Scientist: How can a small helical protein grip a surface that mixes oily side chains with polar and charged ones? Burying the first kind pays, but burying the second usually requires a partner. The target is the transcription antitermination protein NusB from a Rhodospirillaceae bacterium.

Target sequence: MADQESSSSRSAGNASRSTARLAAVQALYQHAIAGTPVERIISEGIHHSFAGALDDQELVPPDRALFARIVRGVHARRADLDGLVDGALEGSWSRDRLETLLVAILRAGCWELLDAADPPTRIVIKDYIDLTHAFFAGREPGMVNAVLDKIARRVRDDLAPAGAASTDG

Starting binder: MSRIKYFISFLKLLRDLFYKDDNFTEKEYLEIILELKNWQEFLRELYNDDEVSDEDKGLITKIFKLIKEFLDDIEEKFKKKK

Folding the sequences together gives this model.
Amino acid sequence: MADQESSSSRSAGNASRSTARLAAVQALYQHAIAGTPVERIISEGIHHSFAGALDDQELVPPDRALFARIVRGVHARRADLDGLVDGALEGSWSRDRLETLLVAILRAGCWELLDAADPPTRIVIKDYIDLTHAFFAGREPGMVNAVLDKIARRVRDDLAPAGAASTDG
Amino acid sequence: MSRIKYFISFLKLLRDLFYKDDNFTEKEYLEIILELKNWQEFLRELYNDDEVSDEDKGLITKIFKLIKEFLDDIEEKFKKKK
Repeated sequence: MADQESSSSRSAGNASRSTARLAAVQALYQHAIAGTPVERIISEGIHHSFAGALDDQELVPPDRALFARIVRGVHARRADLDGLVDGALEGSWSRDRLETLLVAILRAGCWELLDAADPPTRIVIKDYIDLTHAFFAGREPGMVNAVLDKIARRVRDDLAPAGAASTDG
Repeated sequence: MSRIKYFISFLKLLRDLFYKDDNFTEKEYLEIILELKNWQEFLRELYNDDEVSDEDKGLITKIFKLIKEFLDDIEEKFKKKK
């Protein structure tokens, strides 16, 4: 059936971009914790295994262009991104008290919203909220949604309807 | 489920960083230990969620065991550093 291949190809493309966002967040985390130069992480990629265990749970390969763009973009503009994130954080949230992984998610999401490429705002925000849900059970996904939505309203022409970016909806 | 695969991917990264790089500070060891224990708590909550399939529960159990093995290794290595 020819239609399955076309549908599967489109799904693989979306999954490849989601994997790239995870890989980029992982690269930023590795740089922050281990000091590994970002260009070395980009060159080697993010591929690890447990000696046979859970190897059948591998994600699809990342969109390597998107991966590299996010990592380089965040690294080059970190101070600007941190300023935007600081301005968008509300209440008791403070970037300097957030876990390293959460800061990496916010930086990557913020950068991608600033980027000139044309993924819809809704898609970008949803993927970073899904990433946040993978690691945090508390108030963190809601905070990421609020921060990225606020930044998007300042920097994107294609503002999403209010309910489209919510992971709780 | 992509959330579980994201978990596995990040756990693989932490394990690889730990076994490849012997130059972690005491603070970095403690942060990794705390993170892994928090993830075990999260996985326990997820396991008890009625909407999680039996297949995913089996996978969560495997991840929990691997985290325990990793914690044992980290704690042993941390003990030797002291």

Colleague: The binder's first helix runs along target L22, Q26, Y29 and the loop from H48 to L59, while its second reaches F135 and A137. All structures and binding outcomes here are computed, not measured.

Scientist: Is the binder mutant Y6D/L11W a gain or a loss for binding?

Colleague: A large predicted loss, so the parent sequence stays. Binder Y6 lies against target L22, L59, L131, A134 and F135, and binder L11 against F50. The mutant has no reliable placement. A charge in that oily pocket is a plausible cause, though the bulky tryptophan may contribute.

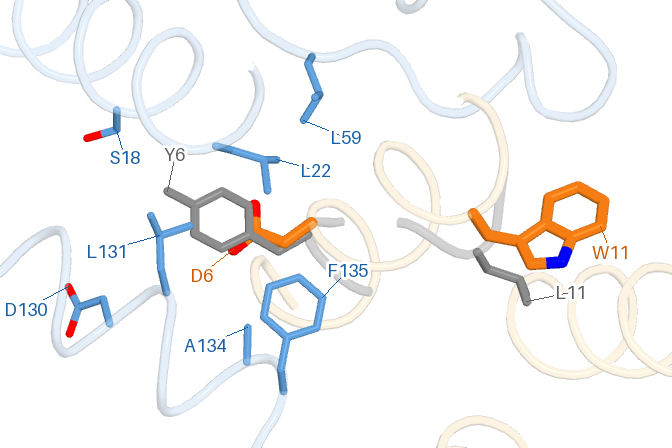
Y6D/L11W near target L22, L59, L131 and F135, with old side chains gray, new ones orange and target residues blue. Throughout, dashed lines are the polar contacts of just the one model drawn; the text counts only contacts that most of the models share.

Scientist: D21N would impair recognition. True?

Colleague: Not true; predicted recognition improves, and this becomes the parent sequence. Either side chain at this loop position only grazes target A34. Binder F24 gains contact with I33 while Y6 loses F135, but the contacts offer no clear explanation.

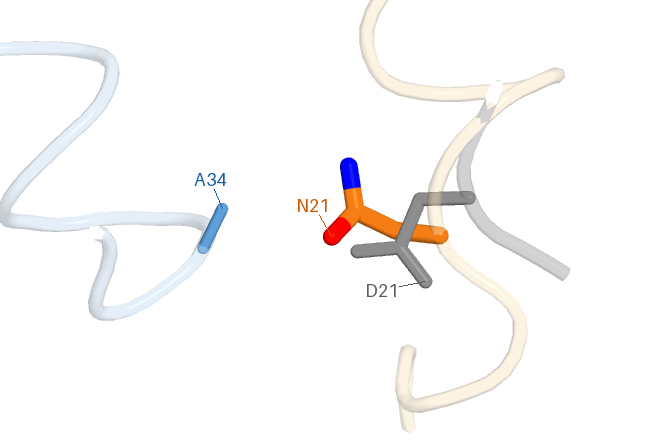
D21N beside target A34.

Scientist: Would L13A/F24L/F42D bind better or worse than the parent sequence?

Colleague: Worse, as modelled, so it is dropped. Binder A13 still meets target Q26, residue 24 trades I33 for A34, and D42 brushes F135 and A137 where phenylalanine had no stable contact. Smaller side chains and a charge beside nonpolar groups could each cost something.

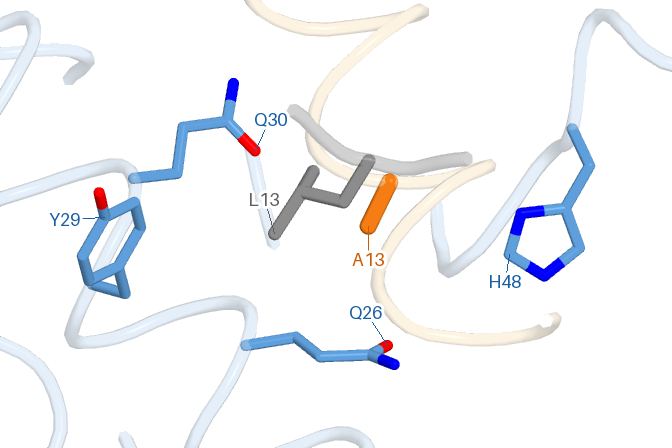
L13A near target Q26, Y29, Q30 and H48.

Scientist: Is F10M/L13T/L17I/F42V likely to be harmful?

Colleague: No, it is predicted to help, and all four carry forward. Binder T13 hydrogen-bonds to target Q26 and H48, which leucine's side chain cannot do, and S9 gains a backbone bond with H48. Binder M10 keeps Q26 and F135 while exchanging L101 for Y29, I17 retains Y29 and Q30, and V42 settles against F136 and A137. Pairing polar groups probably helps, but no substitution is isolated.

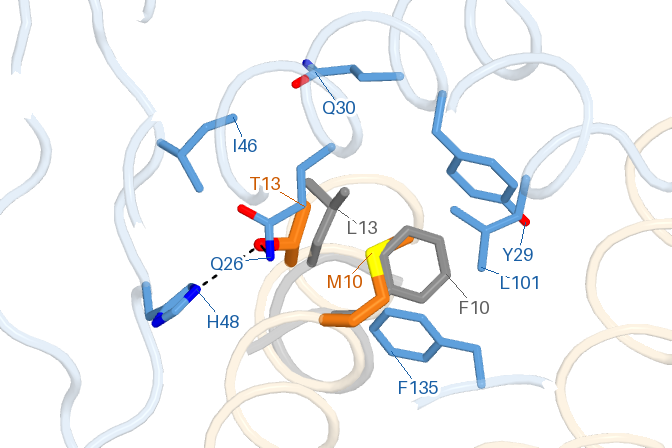
F10M and L13T near target Q26, Y29, H48 and F135.

Scientist: Is K20Y a gain or a loss?

Colleague: A predicted loss, so lysine stays. Binder K20 has no lasting contact, whereas tyrosine touches and hydrogen-bonds to target H48. However, binder S9 and T13 lose their bonds to H48, and D16 its bond to S49. Despite added packing on F50, the ring seems to disrupt more than it supplies.

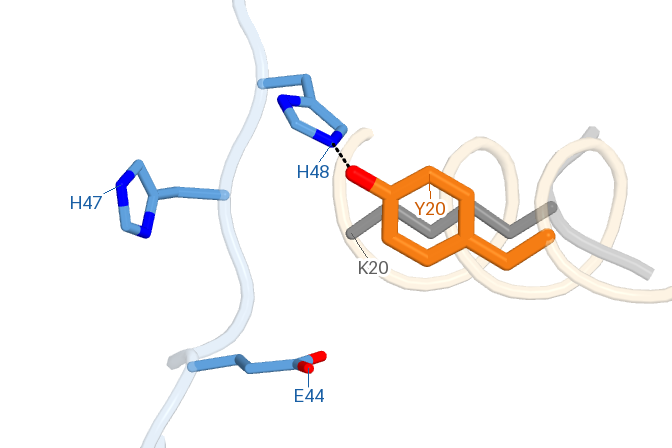
K20Y near target H47 and H48.

Scientist: K62R would impair recognition. True?

Colleague: Not true; predicted recognition holds about steady, and the parent sequence stands. Both long, positive side chains rest on target L54 from the binder's third helix. Binder D16 loses its bond to S49, with little apparent cost.

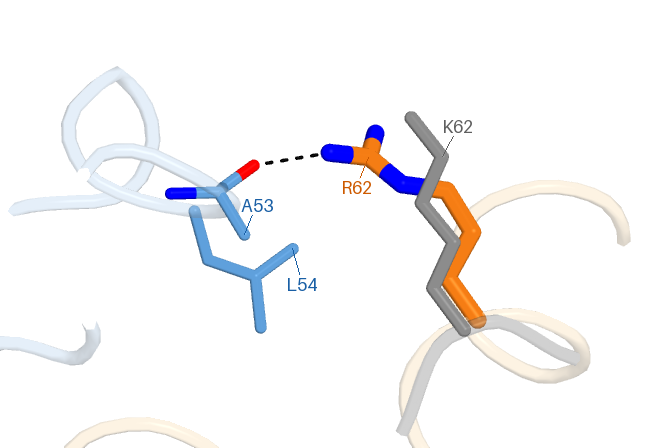
K62R beside target A53 and L54.

Scientist: Would E28D/E35L bind better or worse?

Colleague: Better in the prediction, making it the new parent sequence. Binder E35, in the second helix, touches target L101 but sits near the like-charged E99. Leucine only skims Y29 and E99, and residue 28 grazes I33 either way. Relief of repulsion is the likeliest reading, though the substitutions come together.

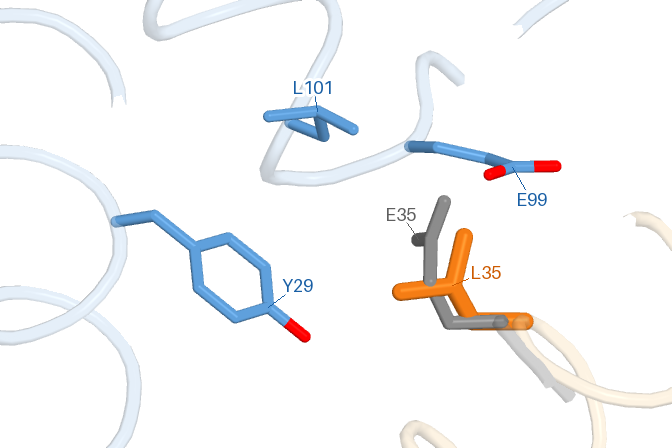
E35L near target Y29, E99 and L101.

Scientist: Is K5E/M10I/I17V/F24Y likely to be harmful?

Colleague: Yes, it is predicted to be very harmful and is discarded. Binder residue 5 loses target Q57, residues 10 and 17 both lose Y29, and residue 24 keeps I33. The bonds from binder S9 and T13 to H48 also vanish. Shorter side chains may fail to reach Y29, although the charge reversal could matter too.

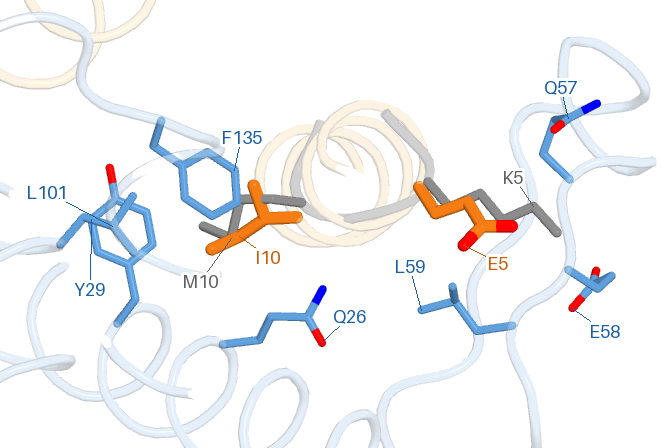
M10I and K5E near target Q26, Y29, Q57 and L59.

Scientist: Is S9V/M10S/D28F/E31L a gain or a loss?

Colleague: A large computed loss, leaving the parent sequence unchanged. No trustworthy bound arrangement emerges. Valine lacks the hydroxyl that binder S9 offers target Q26, and serine is too small to cover Y29, L101 and F135 as M10 does. Leucine cannot reproduce binder E31's bond to T100, while D28 has little contact to lose. The blame cannot be apportioned.

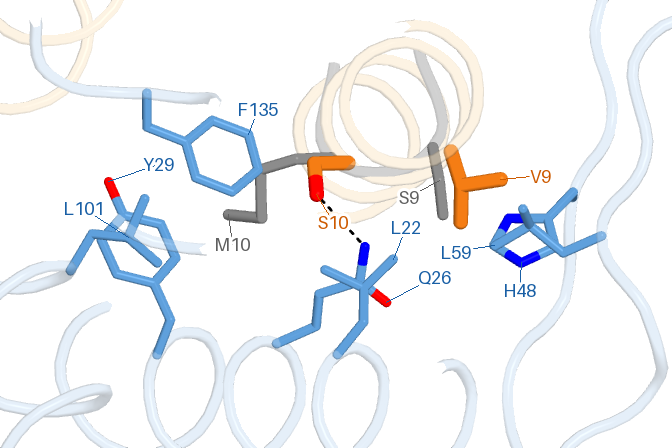
M10S and S9V near target Q26, Y29, H48 and F135.

Scientist: R15N/N21F/L35A/W39Y would impair recognition. True?

Colleague: True, predicted recognition falls sharply, and none is kept. Binder N15 still touches target F50, Y39 still touches F135, and F21 rests on A34, but A35 loses its slight hold on Y29 and E99. Binder S9 and T13 again lose H48, and K62 loses L54. Smaller residues at 35 and 39 might support the interface less well.

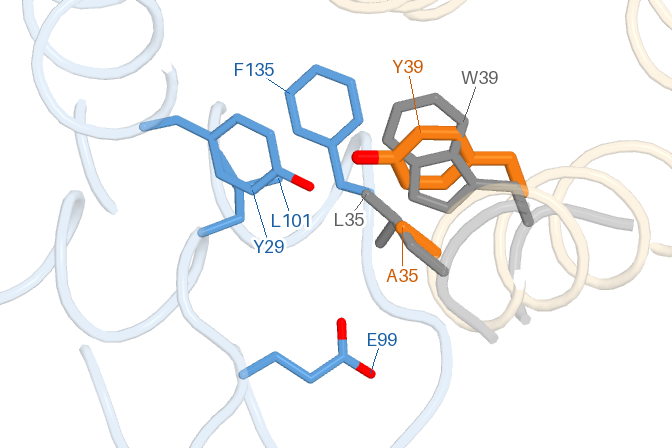
W39Y and L35A near target Y29, E99, L101 and F135.

Scientist: Would Y6F/R15V/E31K bind better or worse?

Colleague: Better, as modelled, and it becomes the parent sequence. Binder F6 keeps target L22, L59, L131 and A134 without bringing a hydroxyl into their midst, and V15 keeps F50. Binder K31 gives up the T100 bond but puts a positive charge near E99. Binder K12 and K20 gain bonds to the L54 backbone and S49, respectively, while K5 loses Q57 and K62 loses L54. Any of the substitutions could contribute.

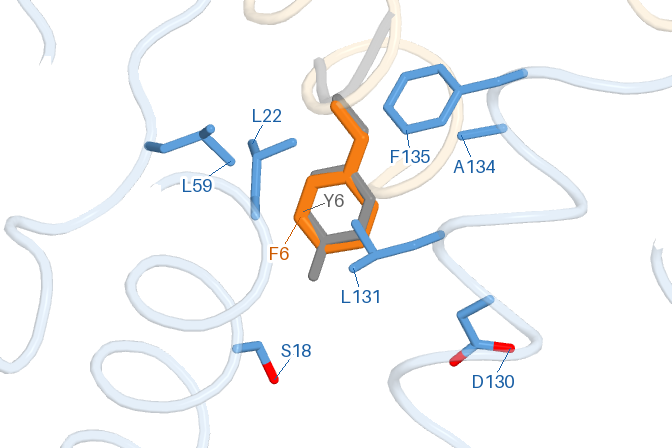
Y6F among target L22, L59, L131 and A134.

Scientist: Is R3K/I63V likely to be harmful?

Colleague: No, it is predicted to be neutral, and is not adopted. Binder K3 still lies on target H133 and A134 but lacks arginine's bond to the H133 backbone. Binder V63 meets L54 as isoleucine does. That bond and the extra carbon appear dispensable.

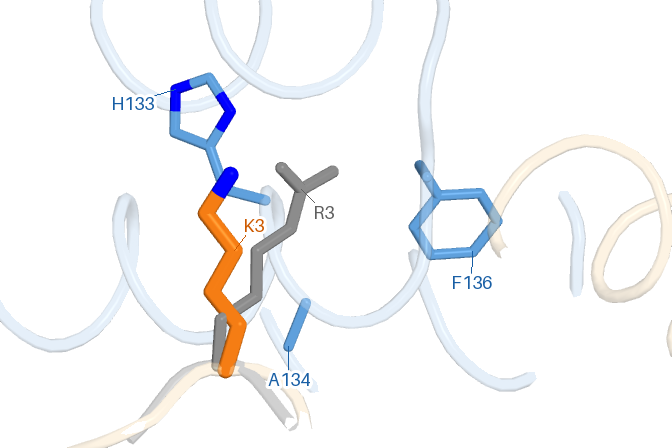
R3K beside target H133 and A134.

Scientist: Is N38S a gain or a loss?

Colleague: A wash in the prediction, so the parent sequence remains. Neither residue at this second-helix position holds a contact with the target, which fits the result.

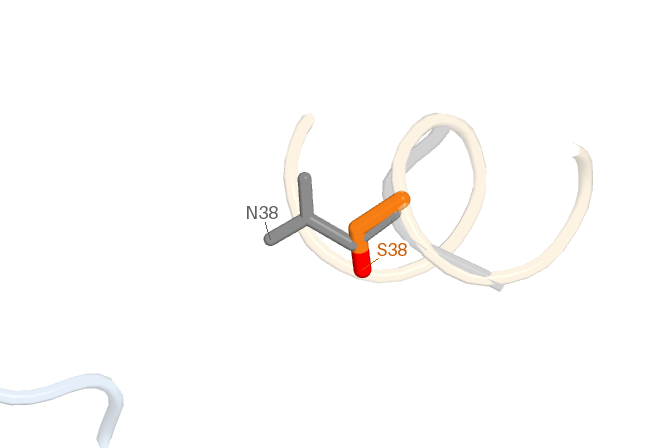
N38S, with no target residue close enough to be drawn.

Scientist: F6W/N21Y/E45R would impair recognition. True?

Colleague: True, predicted recognition weakens, and the mutant is set aside. Binder W6 adds target D130 to the pocket contacts, Y21 rests on A34 and bonds to T36, and R45 bonds to the A137 backbone. Yet binder R3 and K20 lose their bonds to H133 and S49. Larger side chains may nudge the binder out of its best fit.

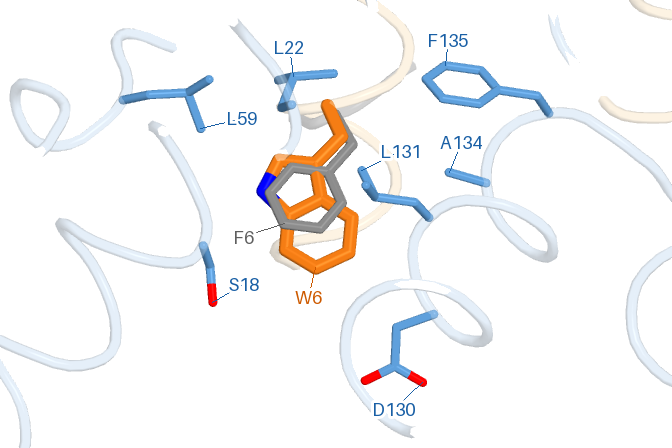
F6W near target L22, L59, D130 and L131.

Scientist: Would L14Q/Y19K/K20D/W39K bind better or worse?

Colleague: Far worse by prediction, so it is not retained. Binder Q14 bonds to target Y29 and K39 keeps its contacts with F135, but residue 19 loses F50 and residue 20 loses S49. The binder shifts: R3 pairs with D130, F6 leaves A134, and S9 loses H48. Making several nonpolar or aromatic positions more polar probably loosens the fit.

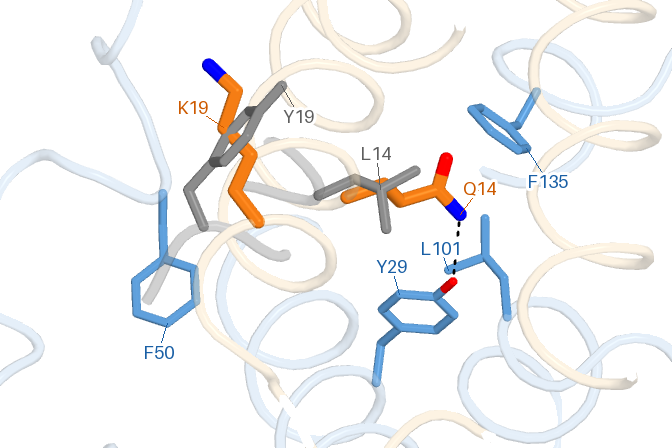
L14Q and Y19K near target Y29, F50 and F135.

Scientist: Which design comes out best overall?

Colleague: The one combining Y6F/F10M/L13T/R15V/L17I/D21N/E28D/E31K/E35L/F42V. It is predicted to bind far better than the start, with a confidently modelled interface.

Final binder: MSRIKFFISMLKTLVDIFYKNDNFTEKDYLKIILLLKNWQEVLRELYNDDEVSDEDKGLITKIFKLIKEFLDDIEEKFKKKK

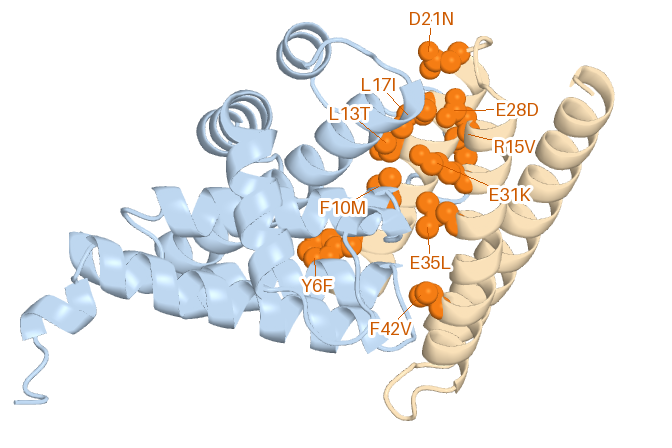
The final complex, with the target pale blue, the binder pale orange and side chains that differ from the start as orange spheres.

Scientist: What does this target want from a binder?

Colleague: The predictions favor a first helix that matches the alternating chemistry beneath it, though most evidence comes from combined substitutions. Binder position 6 suits phenylalanine among target L22, L59 and L131. Methionine at 10, leucine at 14 and isoleucine at 17 cover Y29, while valine at 15 and tyrosine at 19 cover F50. Between these patches, small hydroxyl-bearing residues at 9 and 13 engage Q26 and H48, and K12, D16 and K20 bond to the target's loop. On the second helix, the predictions favor tryptophan at 39 against F135, valine at 42 against F136 and A137, and leucine at 35 beside E99.

They argue against acidic residues near E99, charge or extra bulk at position 6, and shortening the side chains over Y29. Above all, they discourage adding contacts at the expense of the hydrogen bonds around H48.